# Side-chain swaps in a minibinder against a Roseovarius PAS domain-containing protein

The target was a PAS domain-containing protein from Roseovarius.

Target sequence: MADLRPAGDKAHTARVEADLQKFVSYWSGMRRGGDVPLRTEIDPRGIESLLSNAFIAEKVAPGIARLRIAGTHLSDVMGMEVRGMPLSALIAPEDRGQLADALVDLFERPATLRLDLTAPGGIRRAAMAATLVVLPLRSDLGDISRALGCFVTSGPIGSTPRRFKVVACKVTPLDLTDATATGFREEQARLAPPAPKARHERPAPLSHPSERPYLRLVHSD

Starting binder sequence: SSAWRRRRYRSGPEGERERKEDLLQLRTEFYEDLRLSDGGAEDPAIVRSVNRKLAEIRRRLFSN

All structures and changes in binding described here were computed, and none was measured.

## L34N + D38Y

In the starting binder, L34 lay against target R39 and T40, while D38 touched target R39 and formed a salt bridge with R146, close to the like-charged D140. Swapping both brought a large predicted loss, and the mutant could not be placed reliably. Losing a nonpolar contact, a charge pair or both may have been responsible.

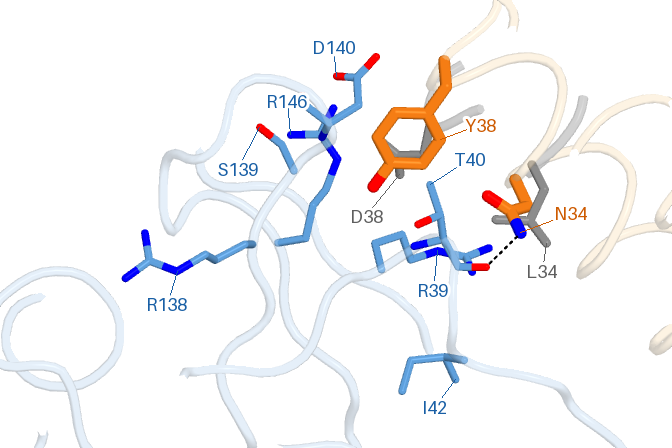
L34N + D38Y near target R39, T40, D140 and R146, with old side chains in gray, new ones in orange and target residues in blue. These views use one predicted model apiece and draw its polar contacts as dashes; some don't hold up in repeat predictions, and the text doesn't count them.

## W4R + R6Y

Binder W4, in the N-terminal loop, rested on target S75, G79, M80 and E81 and hydrogen-bonded to D76; binder R6 touched target D76 and I157. The pair of swaps was predicted to be neutral and was not kept. R4 found no lasting partner, but Y6 reached target P156, and binder R8 gained contact with target T72 and a salt bridge to D76. The loop apparently compensated by rearranging.

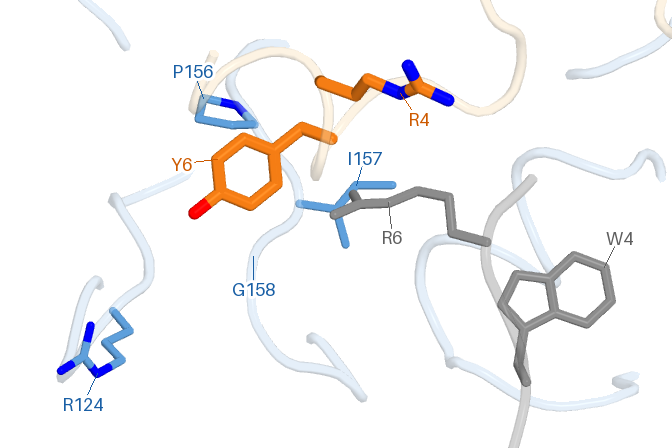
W4R + R6Y near target P156 and I157, with the old binder overlaid on the new pose.

## W4Y + E29P

This mutant replaced the same tryptophan along with binder E29, a first-helix residue paired with target R83. Predicted affinity decreased sharply, and no dependable pose emerged. Proline was the likelier cause, since it both removes the charge and disrupts helical hydrogen bonding, although neither swap was tested alone.

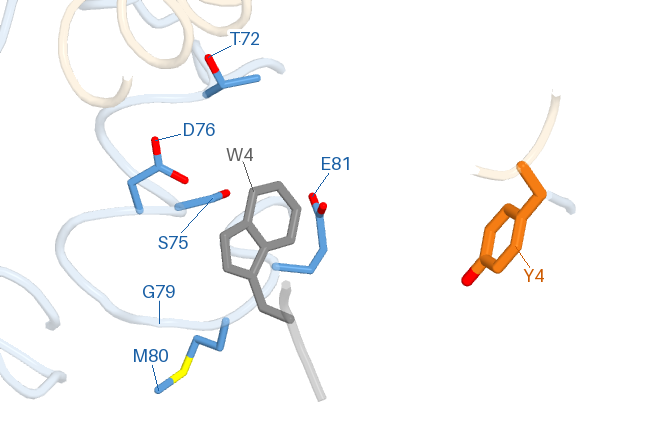
W4Y near target S75, D76, M80 and E81, with the mutant overlaid on the earlier pose.

## D33E

Binder D33, on the first helix, formed salt bridges with target R39 and R68 and touched I69. Lengthening it by one methylene was predicted to be strongly deleterious, leaving the binding mode uncertain. Because the charge was unchanged, the site probably required the shorter reach of aspartate.

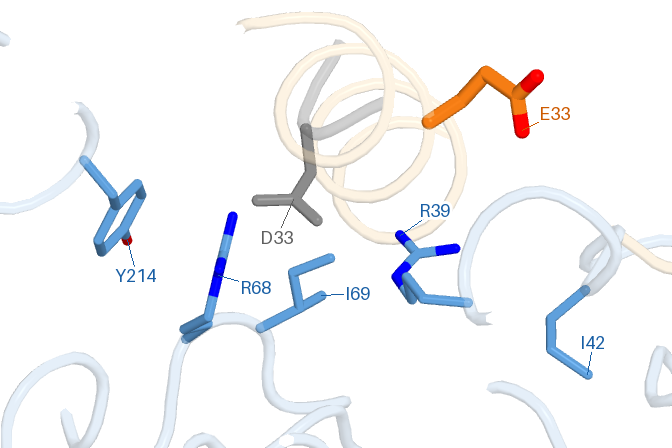
D33E near target R39, R68 and I69, with the mutant overlaid on the earlier pose.

## F30L

Binder F30 sat among target P44, I47, L51, I56 and I69, with its backbone hydrogen-bonded to R39. Leucine here produced a large predicted loss, and the complex could no longer be modelled with confidence. Leucine is hydrophobic too, so this pocket seemed to need the size and flat shape of the ring.

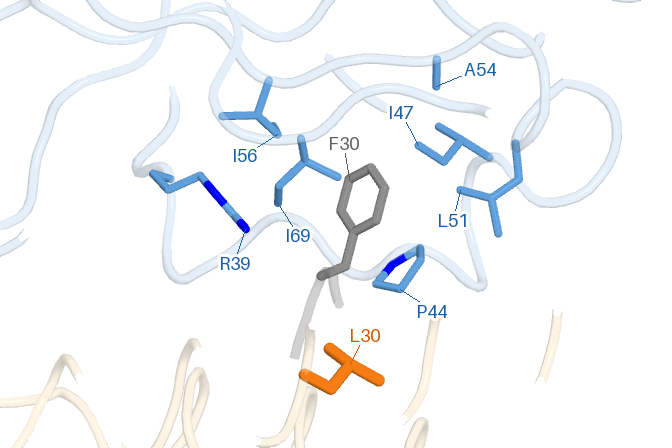
F30L near target P44, L51, I56 and I69, with the mutant overlaid on the earlier pose.

## D33L + L34Y

These swaps replaced the binder aspartate held by target R39 and R68 and the adjacent leucine on target R39 and T40. The combination was predicted to be severely deleterious and gave no trustworthy pose. Leucine cannot pair with arginines, and tyrosine may have crowded the surface; either could have sufficed.

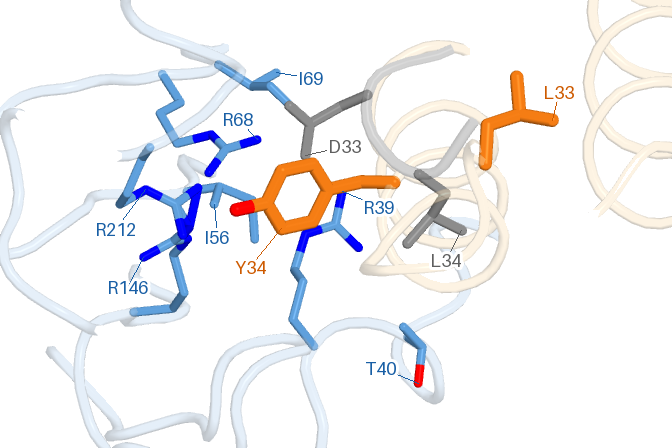
D33L + L34Y near target R39, T40 and R68, with the mutant overlaid on the earlier pose.

## L23A + K53R

Binder L23 touched target L51, and K53, on the binder's second helix, formed a salt bridge with target D43. Predicted affinity decreased. In a shifted pose, A23 only grazed target L51, while R53 had lost the salt bridge and lay near the positive target R45. Thinner packing and charge repulsion could both have contributed.

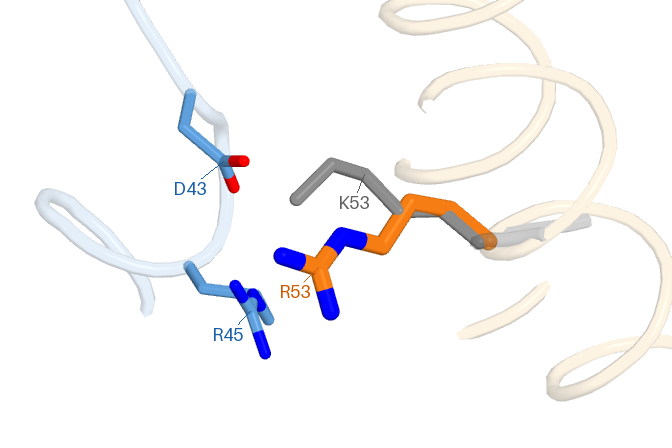
K53R near target D43 and R45, with the old binder overlaid on the new pose.

## L26S

Binder L26 covered target L51 and G71 from the first helix. The swap to serine led to a predicted loss. S26 still reached target L51 but not G71, and as the binder moved, its E29 parted from target R83. A small polar side chain probably covered this patch too poorly to hold the helix in place.

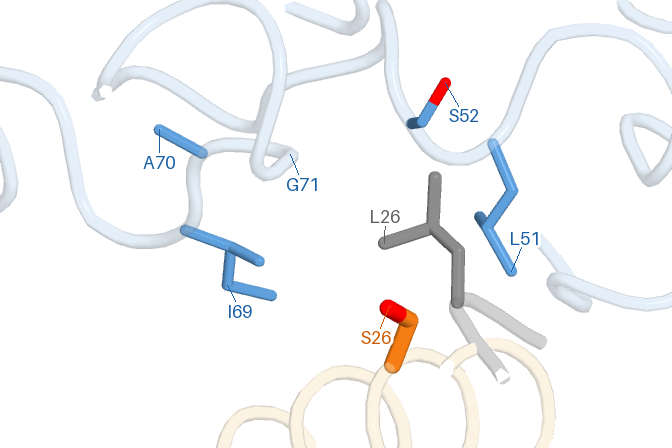
L26S near target L51 and G71.

## W4Y + D43N

The swap of binder W4, which lay along target S75 and G79 to E81, was now paired with one at binder D43, a loop residue without a stable target contact. The mutant was predicted to be beneficial and became the best design so far. Y4 gave up target E81 but hydrogen-bonded to both the side chain and backbone of D76, while N43 still had no regular partner. The extra hydrogen bond may have helped, but so might removing the binder's negative charge. The result also cast further suspicion on the proline in W4Y + E29P.

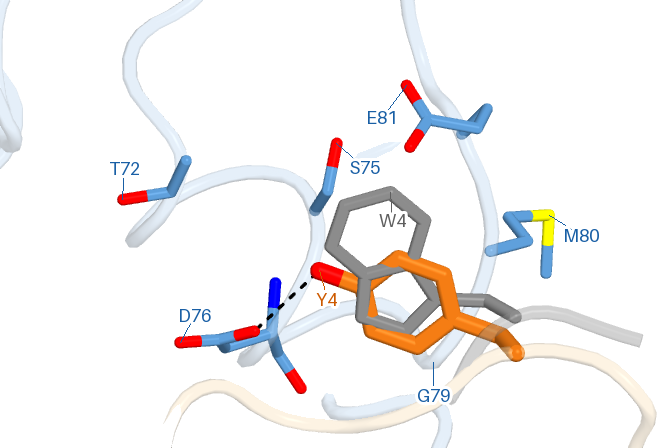
W4Y near target S75, D76, G79 and M80.

## L23F + Y31F

In the best design so far, binder L23 met target L51, and binder Y31 lay on target D43 and P44, hydrogen-bonding to D43. A large predicted loss followed when both became phenylalanine, with no convincing placement of the binder. Removing the hydroxyl ruled out its hydrogen bond, though extra bulk at position 23 could also have been at fault.

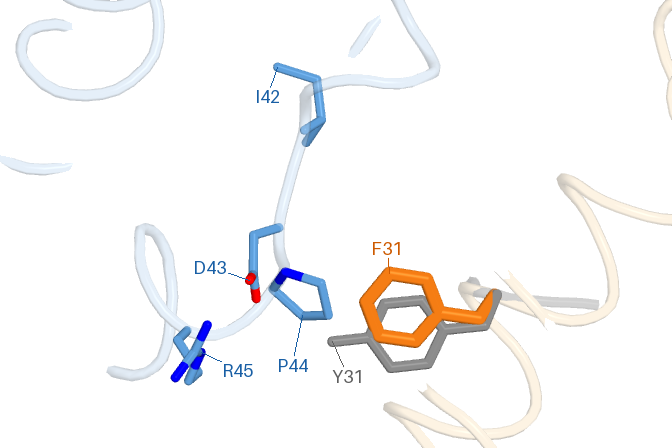
Y31F near target D43, P44 and R45.

## R6K + I46Q

Binder R6 touched target D76 and I157 and hydrogen-bonded to the G158 backbone; binder I46, on the second helix, touched target T40. These swaps were predicted to be deleterious. The pose changed, K6 kept only a marginal contact with target D76, and binder Y4 lost its bond to that residue's backbone. Q46 remained on target T40. The loop may have loosened, but since W4R + R6Y had been tolerated, arginine at position 6 did not appear indispensable.

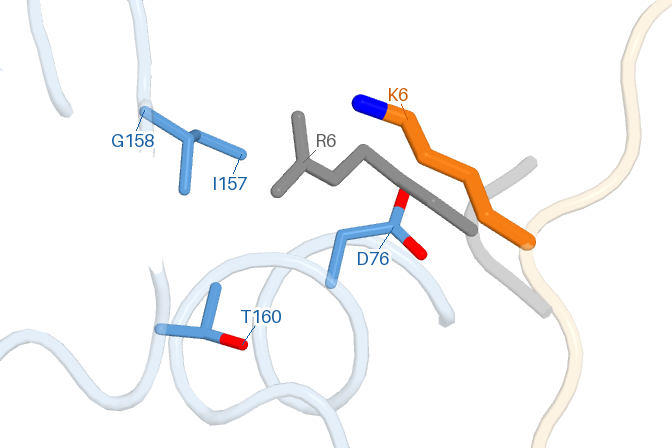
R6K near target D76, I157 and G158.

## R27P + L34I

Binder R27 lay across target P44, L51 and the like-charged R45, while binder L34 contacted target R39 and T40. Predicted affinity decreased steeply. P27 lost target R45, I34 lost target R39, and binder R6 let go of target I157 and G158. Proline and β-branched isoleucine both suit helices less well than the residues they replaced, so the first helix may have been distorted.

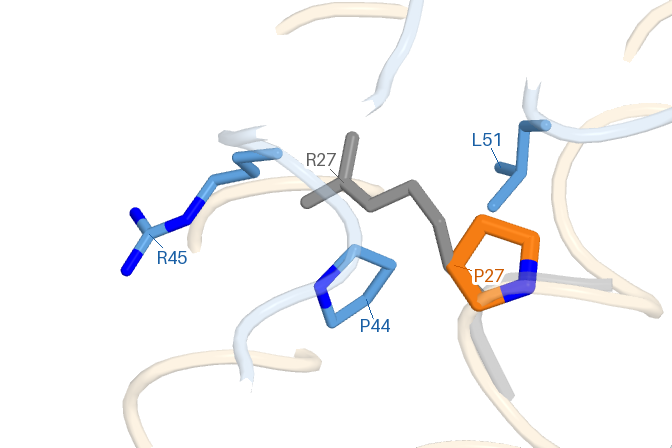
R27P near target P44, R45 and L51.

## R27F

Here binder R27, beside target P44, R45 and L51, was replaced alone. The swap gave a predicted gain and was carried into the best design so far. F27 kept all three contacts and added target E48. The ring probably offered better packing while removing repulsion from target R45. The pose also shifted, taking binder Y4 from target S75 and its D76 hydrogen bonds to target R15, V16 and D19.

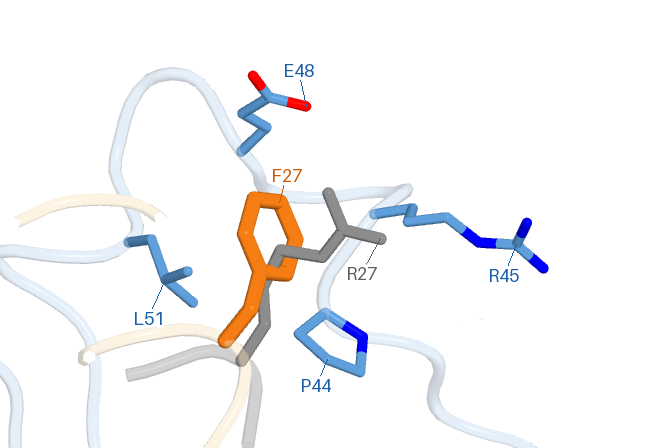
R27F near target P44, R45, E48 and L51.

## R5K + F27A

Binder R5 had no persistent target contact, whereas F27 spanned target P44, R45, E48 and L51. For this mutant the predicted loss was large. K5 remained free, A27 reached only target P44, and the binder moved, breaking a salt bridge between its R7 and target D76. Alanine was the more plausible cause, suggesting that position 27 needed bulk as well as the absence of positive charge.

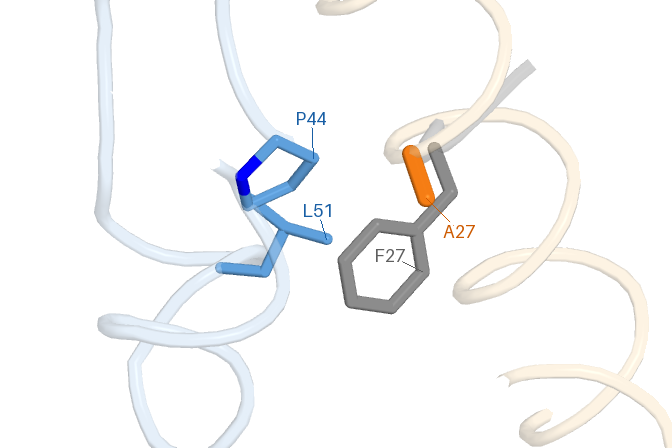
F27A near target P44 and L51, with the old binder overlaid on the new pose.

## R35Y + N51Q

Neither binder R35, on the first helix, nor N51, on the second, engaged the target consistently. With both swapped, predicted affinity increased, making this mutant the best design so far. Y35 rested on target I42 and hydrogen-bonded to its backbone, and Q51 reached target Y214. In the adjusted pose, binder Y4 returned to target S75 and D76. Both swaps seemed to widen the interface, but their contributions could not be separated.

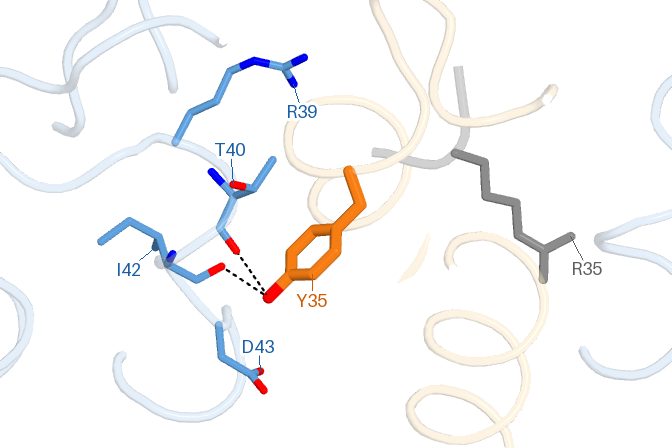
R35Y near target R39, T40, I42 and D43, with the old binder overlaid on the new pose.

## L36Q + N43H

Binder L36 now lay against target Y214, and binder N43 brushed target P193 and P194. The swaps were predicted to be deleterious and were dropped. Q36 left target Y214 for a faint contact with R68, and H43 had no steady partner. As the pose moved, binder D33 and L34 lost their backbone hydrogen bonds to target R39. Losing the nonpolar contact with Y214 may have unsettled this end of the helix, although histidine could have contributed.

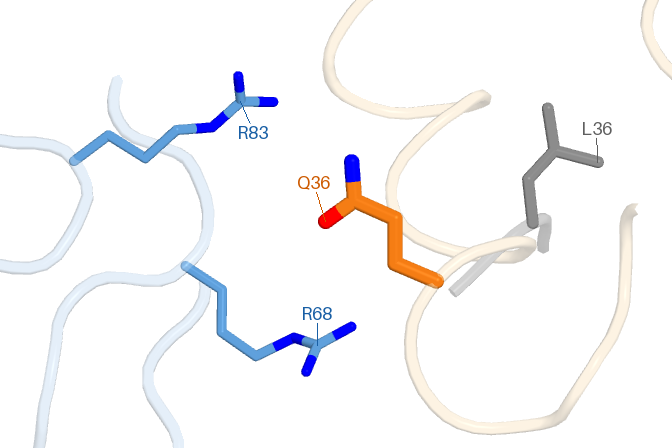
L36Q near target R68 and R83, with the old binder overlaid on the new pose.

## The design carrying W4Y + R27F + R35Y + D43N + N51Q

The best design overall showed a large predicted gain over the start and had a confidently modelled interface.

Final binder sequence: SSAYRRRRYRSGPEGERERKEDLLQLFTEFYEDLYLSDGGAENPAIVRSVQRKLAEIRRRLFSN

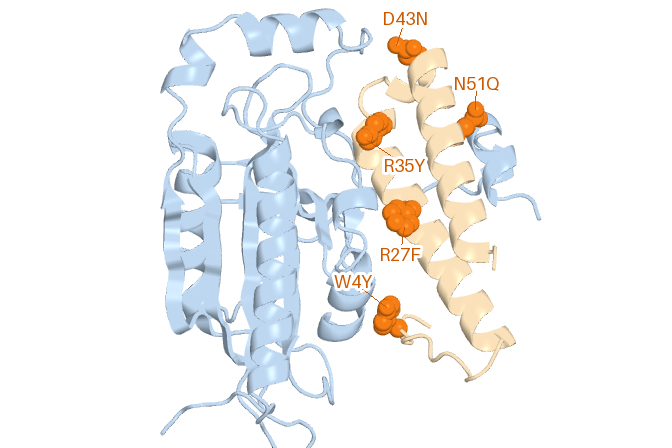
The final complex, with the target in pale blue, the binder in pale orange and the changed side chains as orange spheres.

The predictions favored an interface carried by the binder's first helix. Its core was a row of large nonpolar side chains: L26 over target L51 and G71, F27 across target P44, R45, E48 and L51, and F30 against target P44, L51, I56 and I69. Beside these, the short acid D33 paired with target R68. Single swaps supported each of these choices.

Evidence from paired swaps was less direct. It favored binder Y31 bonding to target D43, L34 against target R39, D38 pairing with target R39 and R146, Y35 on target I42, and L36 and Q51 on target Y214. Tyrosine at binder position 4 suited target D76, though that loop adopted several arrangements.

The predictions argued against shrinking the nonpolar core, lengthening binder D33, and, more tentatively, putting proline in the first helix or arginine next to target R45. Even the conservative swaps D33E and F30L brought large predicted losses, so the center of this site appeared to select for shape as well as chemical class.